Q: What is the target, and where does the binder sit on it?

A: It is an SCP domain-containing protein from the nematode Steinernema. The site is the edge of a target strand and its surrounding loops and helices. The binder, a miniprotein of 81 residues, pairs its first strand with that edge and rests its second helix alongside. Every structure and binding effect discussed here is inferred by computation, not observed.

Q: Here is the target sequence: MGNSKSTPPKETSGDVTPDVNLEQYRLQHLKDSNDCRKKHGAEPLSLDNHLNKFAQEWAENLAKLNVMKHRLNNKYGENIAAGYPLSNVNAVKMWYDEVQKYNYQSATFAAGTGHFTQLVWKDSKRVGVGIAKASSGMYFIVANYDPAGNVMGHFAANVAKP

And here is the starting binder: QGNAPVKLSINKYRLTEDDGPDNEGYGVKVPEETKKASPEMIKEVISLLEKMDLPQEAEKRRVERMIKELKKALKKAEKRQ

Predicted structure:
Amino acid sequence: MGNSKSTPPKETSGDVTPDVNLEQYRLQHLKDSNDCRKKHGAEPLSLDNHLNKFAQEWAENLAKLNVMKHRLNNKYGENIAAGYPLSNVNAVKMWYDEVQKYNYQSATFAAGTGHFTQLVWKDSKRVGVGIAKASSGMYFIVANYDPAGNVMGHFAANVAKP
Amino acid sequence: QGNAPVKLSINKYRLTEDDGPDNEGYGVKVPEETKKASPEMIKEVISLLEKMDLPQEAEKRRVERMIKELKKALKKAEKRQ
């Protein structure tokens, strides 16, 4: 009998229930990301402890300030989602749904495609994930990628057709 | 409507292979279903968009158009209440 829900006690970090712990959230995010990457012939990402701390610090800052902005002085790729309620926020799905707009012939950045292209970027190897809740109830999810994706001129080599 | 979930996202792209703050741009996404959220939640999304610091003028103009559309949706939602 498989267990599709995490039941571990909440022991860490700034995550707020409903019963999602940070470690399980990161693993599910990774699995969902790698499912998408597999469709596009990209090697699976691995979670990186440094990137996890890096992303979590920023998620907590965004939640504290209740703002949506990219981290300054950041050499990593970065996708950020915010939303409420958490049960309706599936960051990886929201980012991957942009696949419908991507033009493989032009193979360049276009509005409404950049979350998808970073998600499946072949040269990205590691990811870190953070999630935090603002006092407003808004959740902020941050993913950082190393090497960074979405480099102009490099889309054709890094974003394959499924 | 009035009970649709609220969500938005931003991503980063690089204008060149060089690292540095002048070589970045941001993409911003607000799903259309946001227009059907409660007035309070539409206001939250507008506030988040207005606070963004966007390095590229094309993205600034795109976000300004998003804010206009959300303000229209906000007025419609408030009239129905």
């Amino acid at each position: 009998m498989g267990n599709s829900k995490s039941t571990p006690p909440k022991e860490t970090s700034g995550d707020v229930t409903p019963d999602v712990n940070l470690e399980q959230y990161r693993l599910q995010h990774l699995k969902d990301s790698n499912d998408c990457r597999k469709k596009h012939g990209a090697e699976p990402l691995s979670l990186d402890n440094h990137l996890n701390k890096f992303a979590q610090e920023w998620a907590e800052n965004l939640a504290k300030l209740n703002v949506m902005k990219h981290r300054l002085n950041n050499k990593y790729g970065e996708n950020i989602a915010a939303g409420y309620p958490l049960s309706n926020v599936n960051a990886v799905k929201m980012w991957y749904d942009e696949v419908q707009k991507y033009n493989y012939q032009s193979a360049t950045f276009a509005a409404g495609t950049g979350h998808f292209t970073q998600l499946v970027w072949k040269d990205s190897k590691r990811v870190g994930v953070g999630i935090a809740k603002a006092s407003s109830g808004m959740y902020f999810i941050v993913a950082n990628y190393d090497p960074a994706g979405n480099v102009m001129g490099h889309f054709a080599a890094n974003v394959a057709k499924p | 409507q009035g009970n649709a979930p609220v969500k938005l996202s931003i991503n980063k792209y690089r204008l060149t292979e060089d690292d540095g703050p002048d070589n970045e741009g941001y993409g911003v996404k607000v799903p259309e279903e946001t227009k059907k959220a409660s007035p309070e939640m539409i206001k939250e999304v507008i506030s988040l968009l207005e606070k963004m610091d966007l390095p590229q003028e094309a993205e600034k103009r795109r976000v300004e158009r998003m804010i206009k559309e959300l303000k229209k949706a906000l007025k419609k939602a408030e009239k129905r209440q």

If the binder acquires the mutation K51R, which way does binding move?

A: Probably nowhere; the prediction stays flat. K51, on the binder's second helix, lies against target V67. Arginine keeps that contact and adds a hydrogen bond to the backbone of target N66, with no evident benefit. The starting binder remains the best design so far.

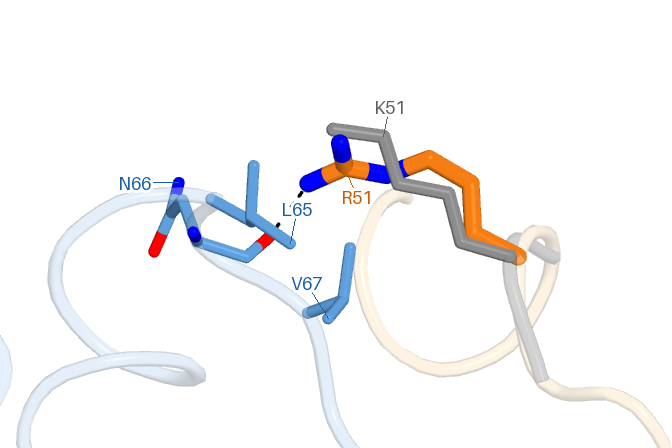
K51R beside target L65, N66 and V67, with the old side chain gray, the new one orange and target residues blue. These views use one predicted model apiece and draw its polar contacts as dashes; only those that persist from model to model count as bonds in the text.

Q: How do Y13F and R14N together alter recognition of the target?

A: Predicted recognition worsens, so both are dropped. On the binder's first strand, phenylalanine meets target F109 and N150 just as tyrosine does. Asparagine at 14 keeps the backbone hydrogen bond with target N150 but loses arginine's links to target K75, V151 and M152. That points toward R14N, though this mutant cannot separate the two.

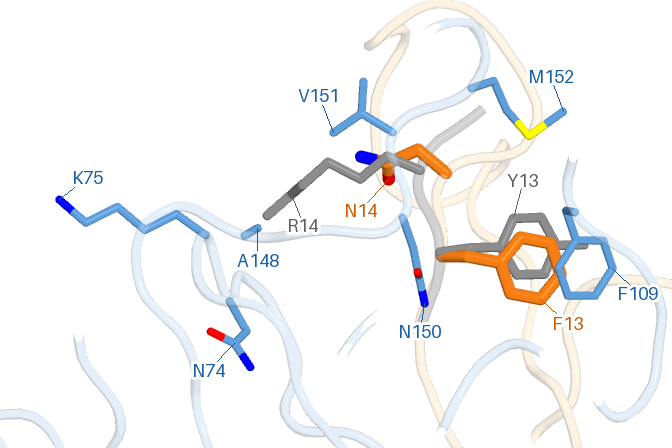
Y13F and R14N among target K75, F109, N150, V151 and M152.

Q: Does the L48I mutant hold the target more tightly?

A: Seemingly not; its modelled grip loosens. From the second helix, binder L48 reaches target N66, V67, M68 and F140, while isoleucine reaches only N66 and M68. Branching closer to the backbone probably fits this patch less well, so leucine stays.

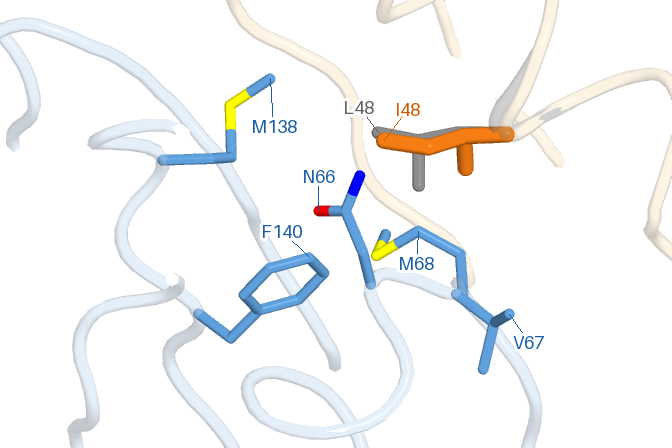
L48I with target N66, V67, M68, M138 and F140.

Q: Suppose the binder gains N11V. Where does binding go?

A: Upward, the prediction says. Both residues at this first-strand position use their backbone to hydrogen-bond with target H70 and H115, and both touch target G114 and H115. Valine also meets target N79. That packing may help, as may valine's preference for strands. This mutant becomes the best design so far.

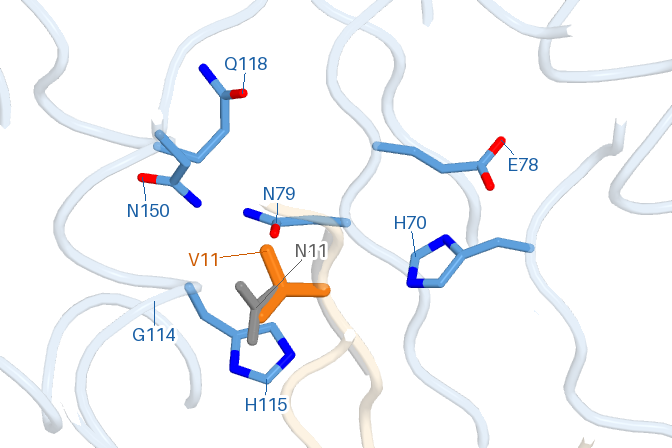
N11V surrounded by target H70, N79, G114 and H115.

Q: What does adding G27S do to recognition?

A: Computed recognition improves, and the mutation is carried forward. Glycine, on the binder's second strand, only grazes target F109 and H115, whereas serine settles against F109. Elsewhere, binder K12 gains contact with target G77, and binder K7 loses a hydrogen bond to target N88. A small side chain plausibly fills a gap and steadies the strand.

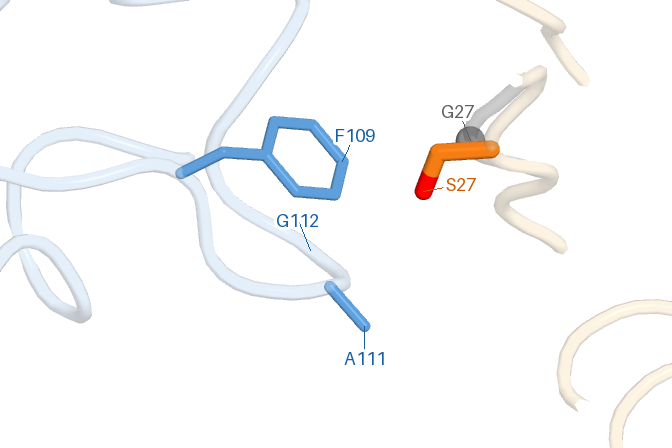
G27S next to target F109, A111 and G112.

Q: Does E44K give a tighter hold?

A: Apparently not; the predicted hold is similar. Binder E44, on the second helix, hydrogen-bonds to target N66 and touches target M138. Lysine trades both for contact with target S136. Since reversing the charge makes little difference, charge here seems unimportant. Glutamate stays.

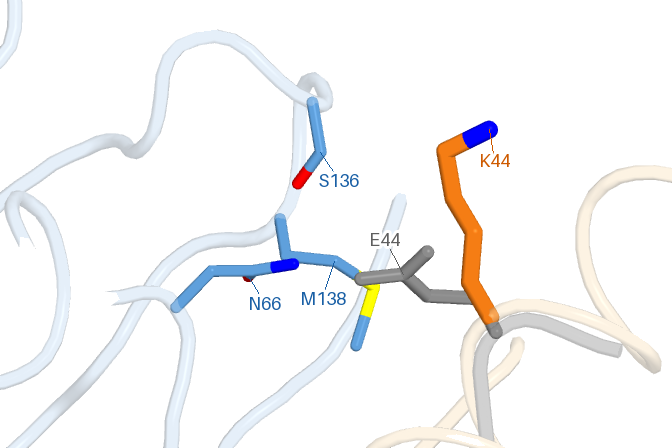
E44K near target N66, S136 and M138.

Q: If the best design so far takes on V11N and E44D, which direction does binding move?

A: Downward, by the prediction, so neither is kept. Asparagine gains a hydrogen bond to the backbone of target G114 but loses contact with target N79. Aspartate leaves target N66 and M138 for Y84, and binder K12 loses its backbone pairing with target E78. Undoing the earlier valine gain is a likely cause, though E44D may contribute.

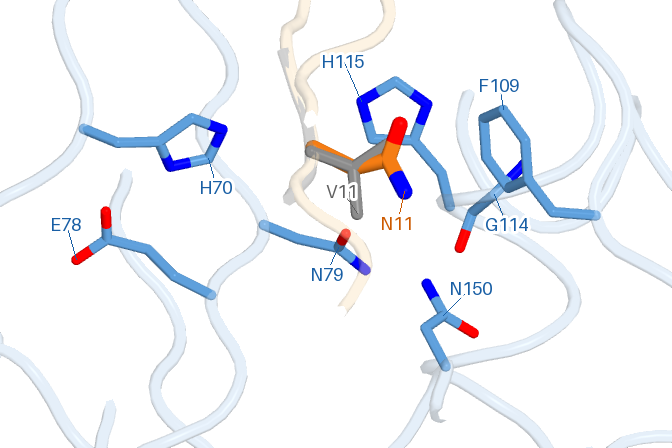
V11N with target H70, E78, N79, G114 and H115.

Q: How does E44I affect recognition?

A: Modelled recognition is essentially unchanged. Isoleucine keeps the contact with target M138, but its side chain cannot hydrogen-bond to target N66. That bond again looks dispensable, and the mutation is not adopted.

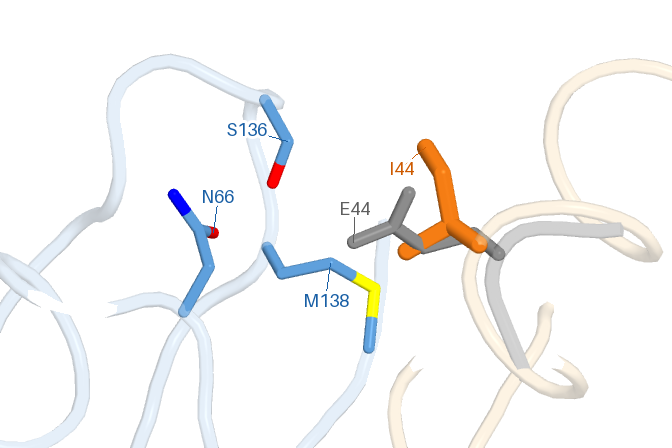
E44I alongside target N66, S136 and M138.

Q: Does the K7R mutant grip more firmly?

A: Seemingly not; the computed grip stays similar. Binder K7, on the first strand, rests on target M94. Arginine keeps the charge and also reaches target V89, but the added contact brings no clear advantage, so lysine remains.

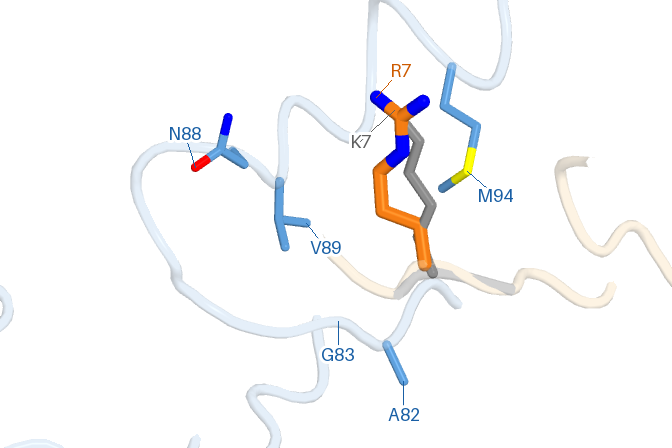
K7R near target N88, V89 and M94.

Q: Imagine adding V6T and R14L. Which way does binding go?

A: Sharply downward in the prediction, with no reliable placement of the binder. Before the mutations, binder V6 pairs its backbone with target Y84 and nestles against Y84 and M138, while binder R14 engages target K75 and N150 through M152. Threonine adds polarity to a greasy contact, and leucine removes a long hydrogen-bonding side chain. Both ends of the first strand may suffer, but the new contacts are unknown. Neither mutation is kept.

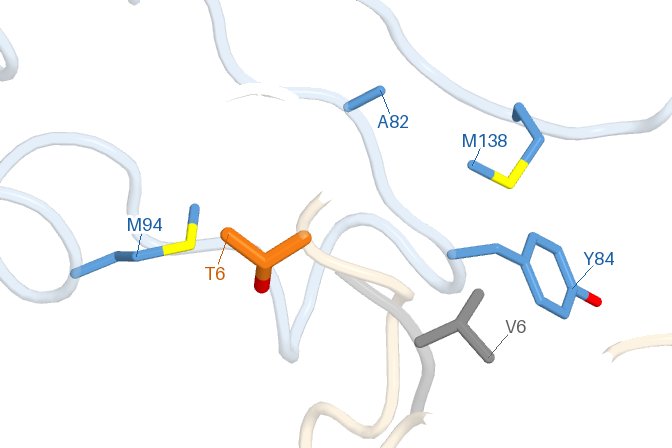
V6T, with the mutant laid onto the earlier design's pose, near target A82, Y84, M94 and M138.

Q: How does Y26D change recognition?

A: Predicted recognition worsens greatly, so tyrosine stays. Both residues touch target H70 from the second strand, and binder K7 and K51 even gain hydrogen bonds to the target's backbone. The contacts therefore don't explain the drop. Perhaps an aromatic ring covers the histidine better, or aspartate, a poor strand former, unsettles the binder's sheet.

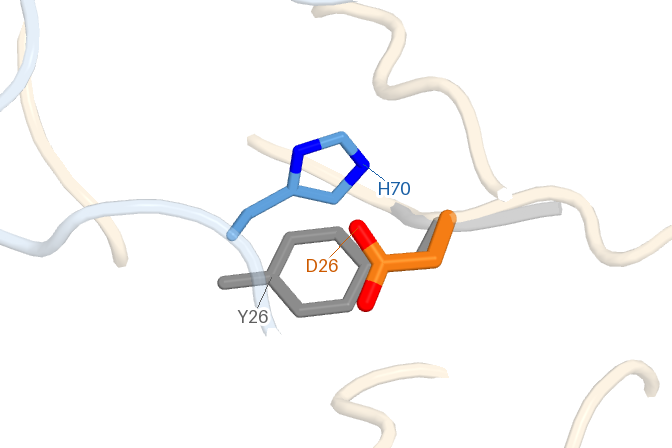
Y26D beside target H70.

Q: Does a mutant with R14L and T16S hold on more tightly?

A: Seemingly not; its predicted grip is far looser, and no trustworthy pose emerges. Binder T16, in a loop, only brushes target V151, whereas binder R14 is closely engaged with target K75 and N150 through M152. R14L is the natural suspect, since both mutants carrying it lack a reliable pose, but it never appears alone. Both mutations are discarded.

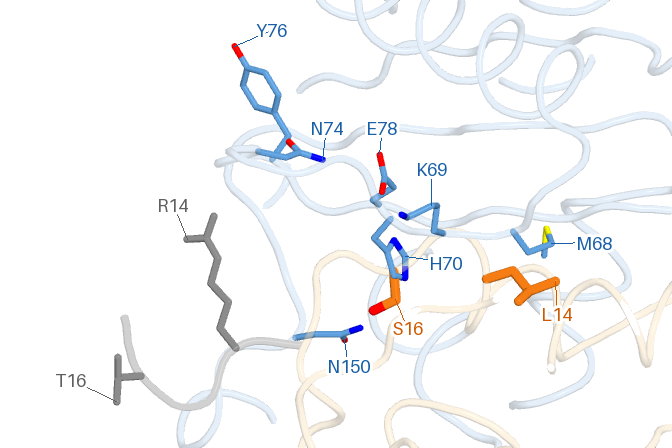
R14L and T16S, with the mutant laid onto the earlier design's pose, and target H70, N74, Y76, E78 and N150.

Q: If the best design so far acquires S9M and K29N, where does binding head?

A: Upward, as computed, and both are carried forward. Binder S9, on the first strand, touches target A81 and hydrogen-bonds to target H115. Methionine gives those up but spreads across target M94, W95, E98 and H115. On the second strand, binder K29 merely leans on target E98, while asparagine hydrogen-bonds to it. Binder L8 and K12 lose packing against target A82 and G77, respectively. Burying a flexible, nonpolar side chain may outweigh the losses, but either mutation could supply the gain.

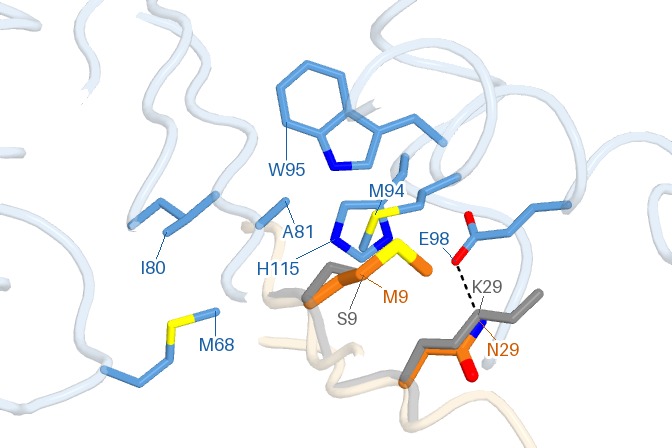
S9M and K29N with target A81, M94, W95, E98 and H115.

Q: What happens to recognition with L15M?

A: It is predicted to stay level. Leucine, in the loop after the binder's first strand, scarcely reaches target M152. Methionine makes fuller contact, but this peripheral packing seems to add little, and leucine is retained.

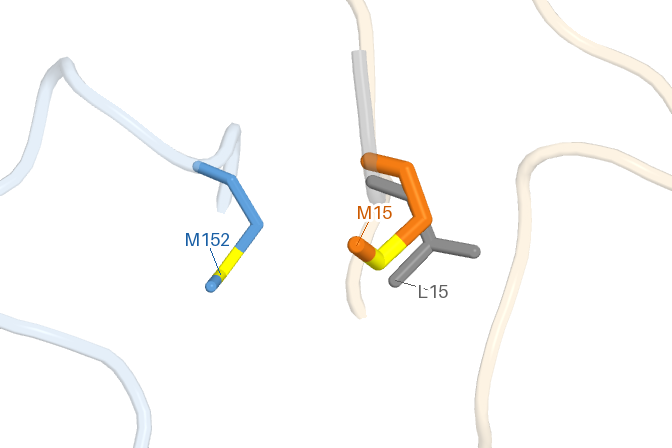
L15M next to target M152.

Q: Does M41K tighten the hold?

A: Apparently not; the modelled hold is much the same. Either residue lies against target Y84 from the second helix, probably because lysine's hydrocarbon stem can stand in for methionine. Binder K7 also regains its hydrogen bond to the backbone of target N88. The design keeps methionine.

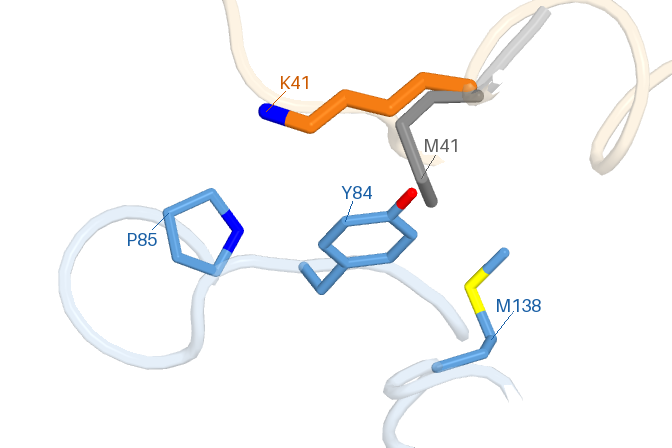
M41K near target Y84, P85 and M138.

Q: Suppose V6E and L15Q come in together. Which way does binding move?

A: Steeply downward, according to the prediction, and the binder sits differently. Valine's packing with target G83, Y84 and M138 disappears, as does its backbone pairing with Y84, leaving glutamate a backbone hydrogen bond to target N88. Binder position 15 just swaps a faint contact with target M152 for one with N150. A charge in valine's nonpolar niche is the likelier problem. Neither mutation is kept.

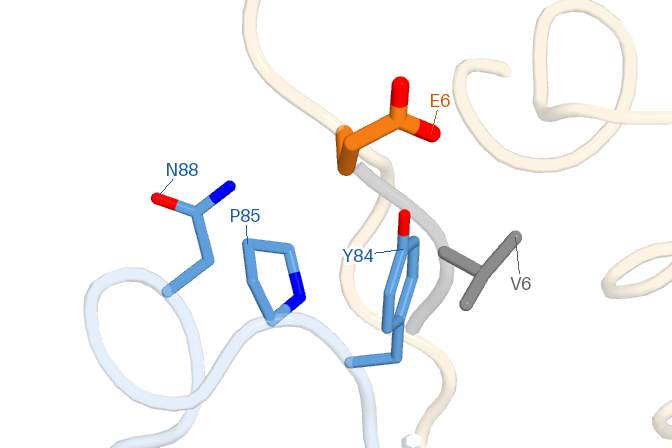
V6E, with the old binder laid onto the new pose, near target Y84, P85 and N88.

Q: How does V6K alone alter recognition?

A: Computed recognition becomes far worse, again with a different pose. Lysine makes no stable target contact, giving up all of valine's interactions with target G83, Y84 and M138. This mutant isolates binder position 6 and suggests that a long, charged side chain fits poorly there. Valine stays.

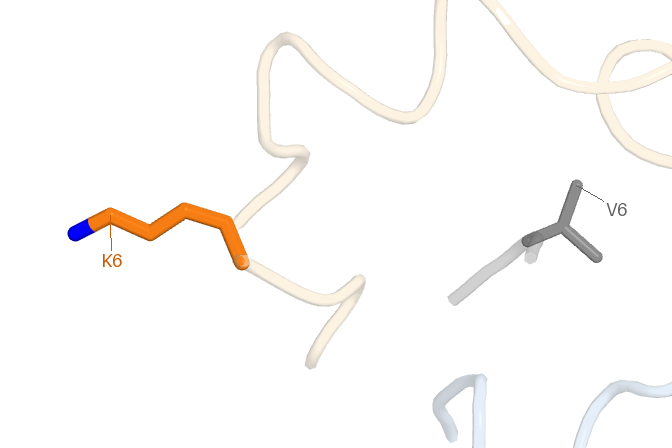
V6K, with the old binder laid onto the new pose and no target residue close enough to draw.

Q: Which design is best overall?

A: The one carrying S9M, N11V, G27S and K29N. It is predicted to bind far better than the starting binder, with a confidently modelled interface. Its sequence is: QGNAPVKLMIVKYRLTEDDGPDNEGYSVNVPEETKKASPEMIKEVISLLEKMDLPQEAEKRRVERMIKELKKALKKAEKRQ

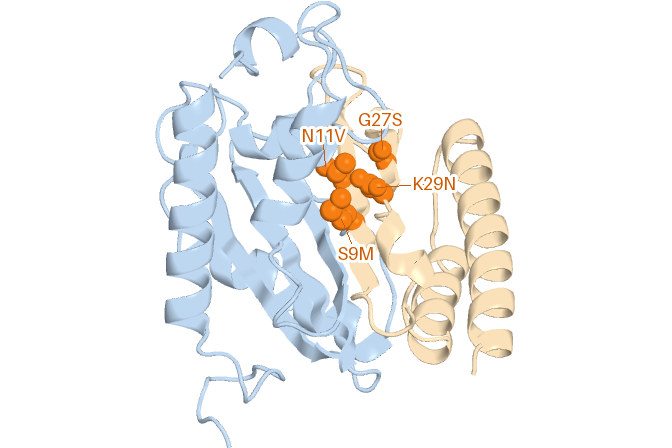
The whole final complex, with the target pale blue, the binder pale orange and side chains that differ from the start as orange spheres.

Q: So what does this target want from a binder?

A: The predictions favor a strand, binder positions 6 to 14, held by backbone hydrogen bonds and well-fitted side chains. They favor a compact nonpolar valine at 6 against target Y84 and M138, and valine over asparagine at 11. Arginine at 14 appears valuable for reaching target K75, though that evidence comes from paired mutations. Binder L8, I10 and K12 also line the interface, but no mutant probes them.

Around that strand, the predictions favor tyrosine at binder position 26 by target H70, serine at 27 by target F109, and leucine at 48 by target V67 and F140. Methionine at 9 and asparagine at 29 are favored as a pair near target W95 and E98.

The substitutions at binder positions 7, 15, 41, 44 and 51 change little when made singly, so an extra contact need not improve predicted binding. What the predictions advise against is putting charge at 6, aspartate at 26 or isoleucine at 48, and probably giving up arginine at 14.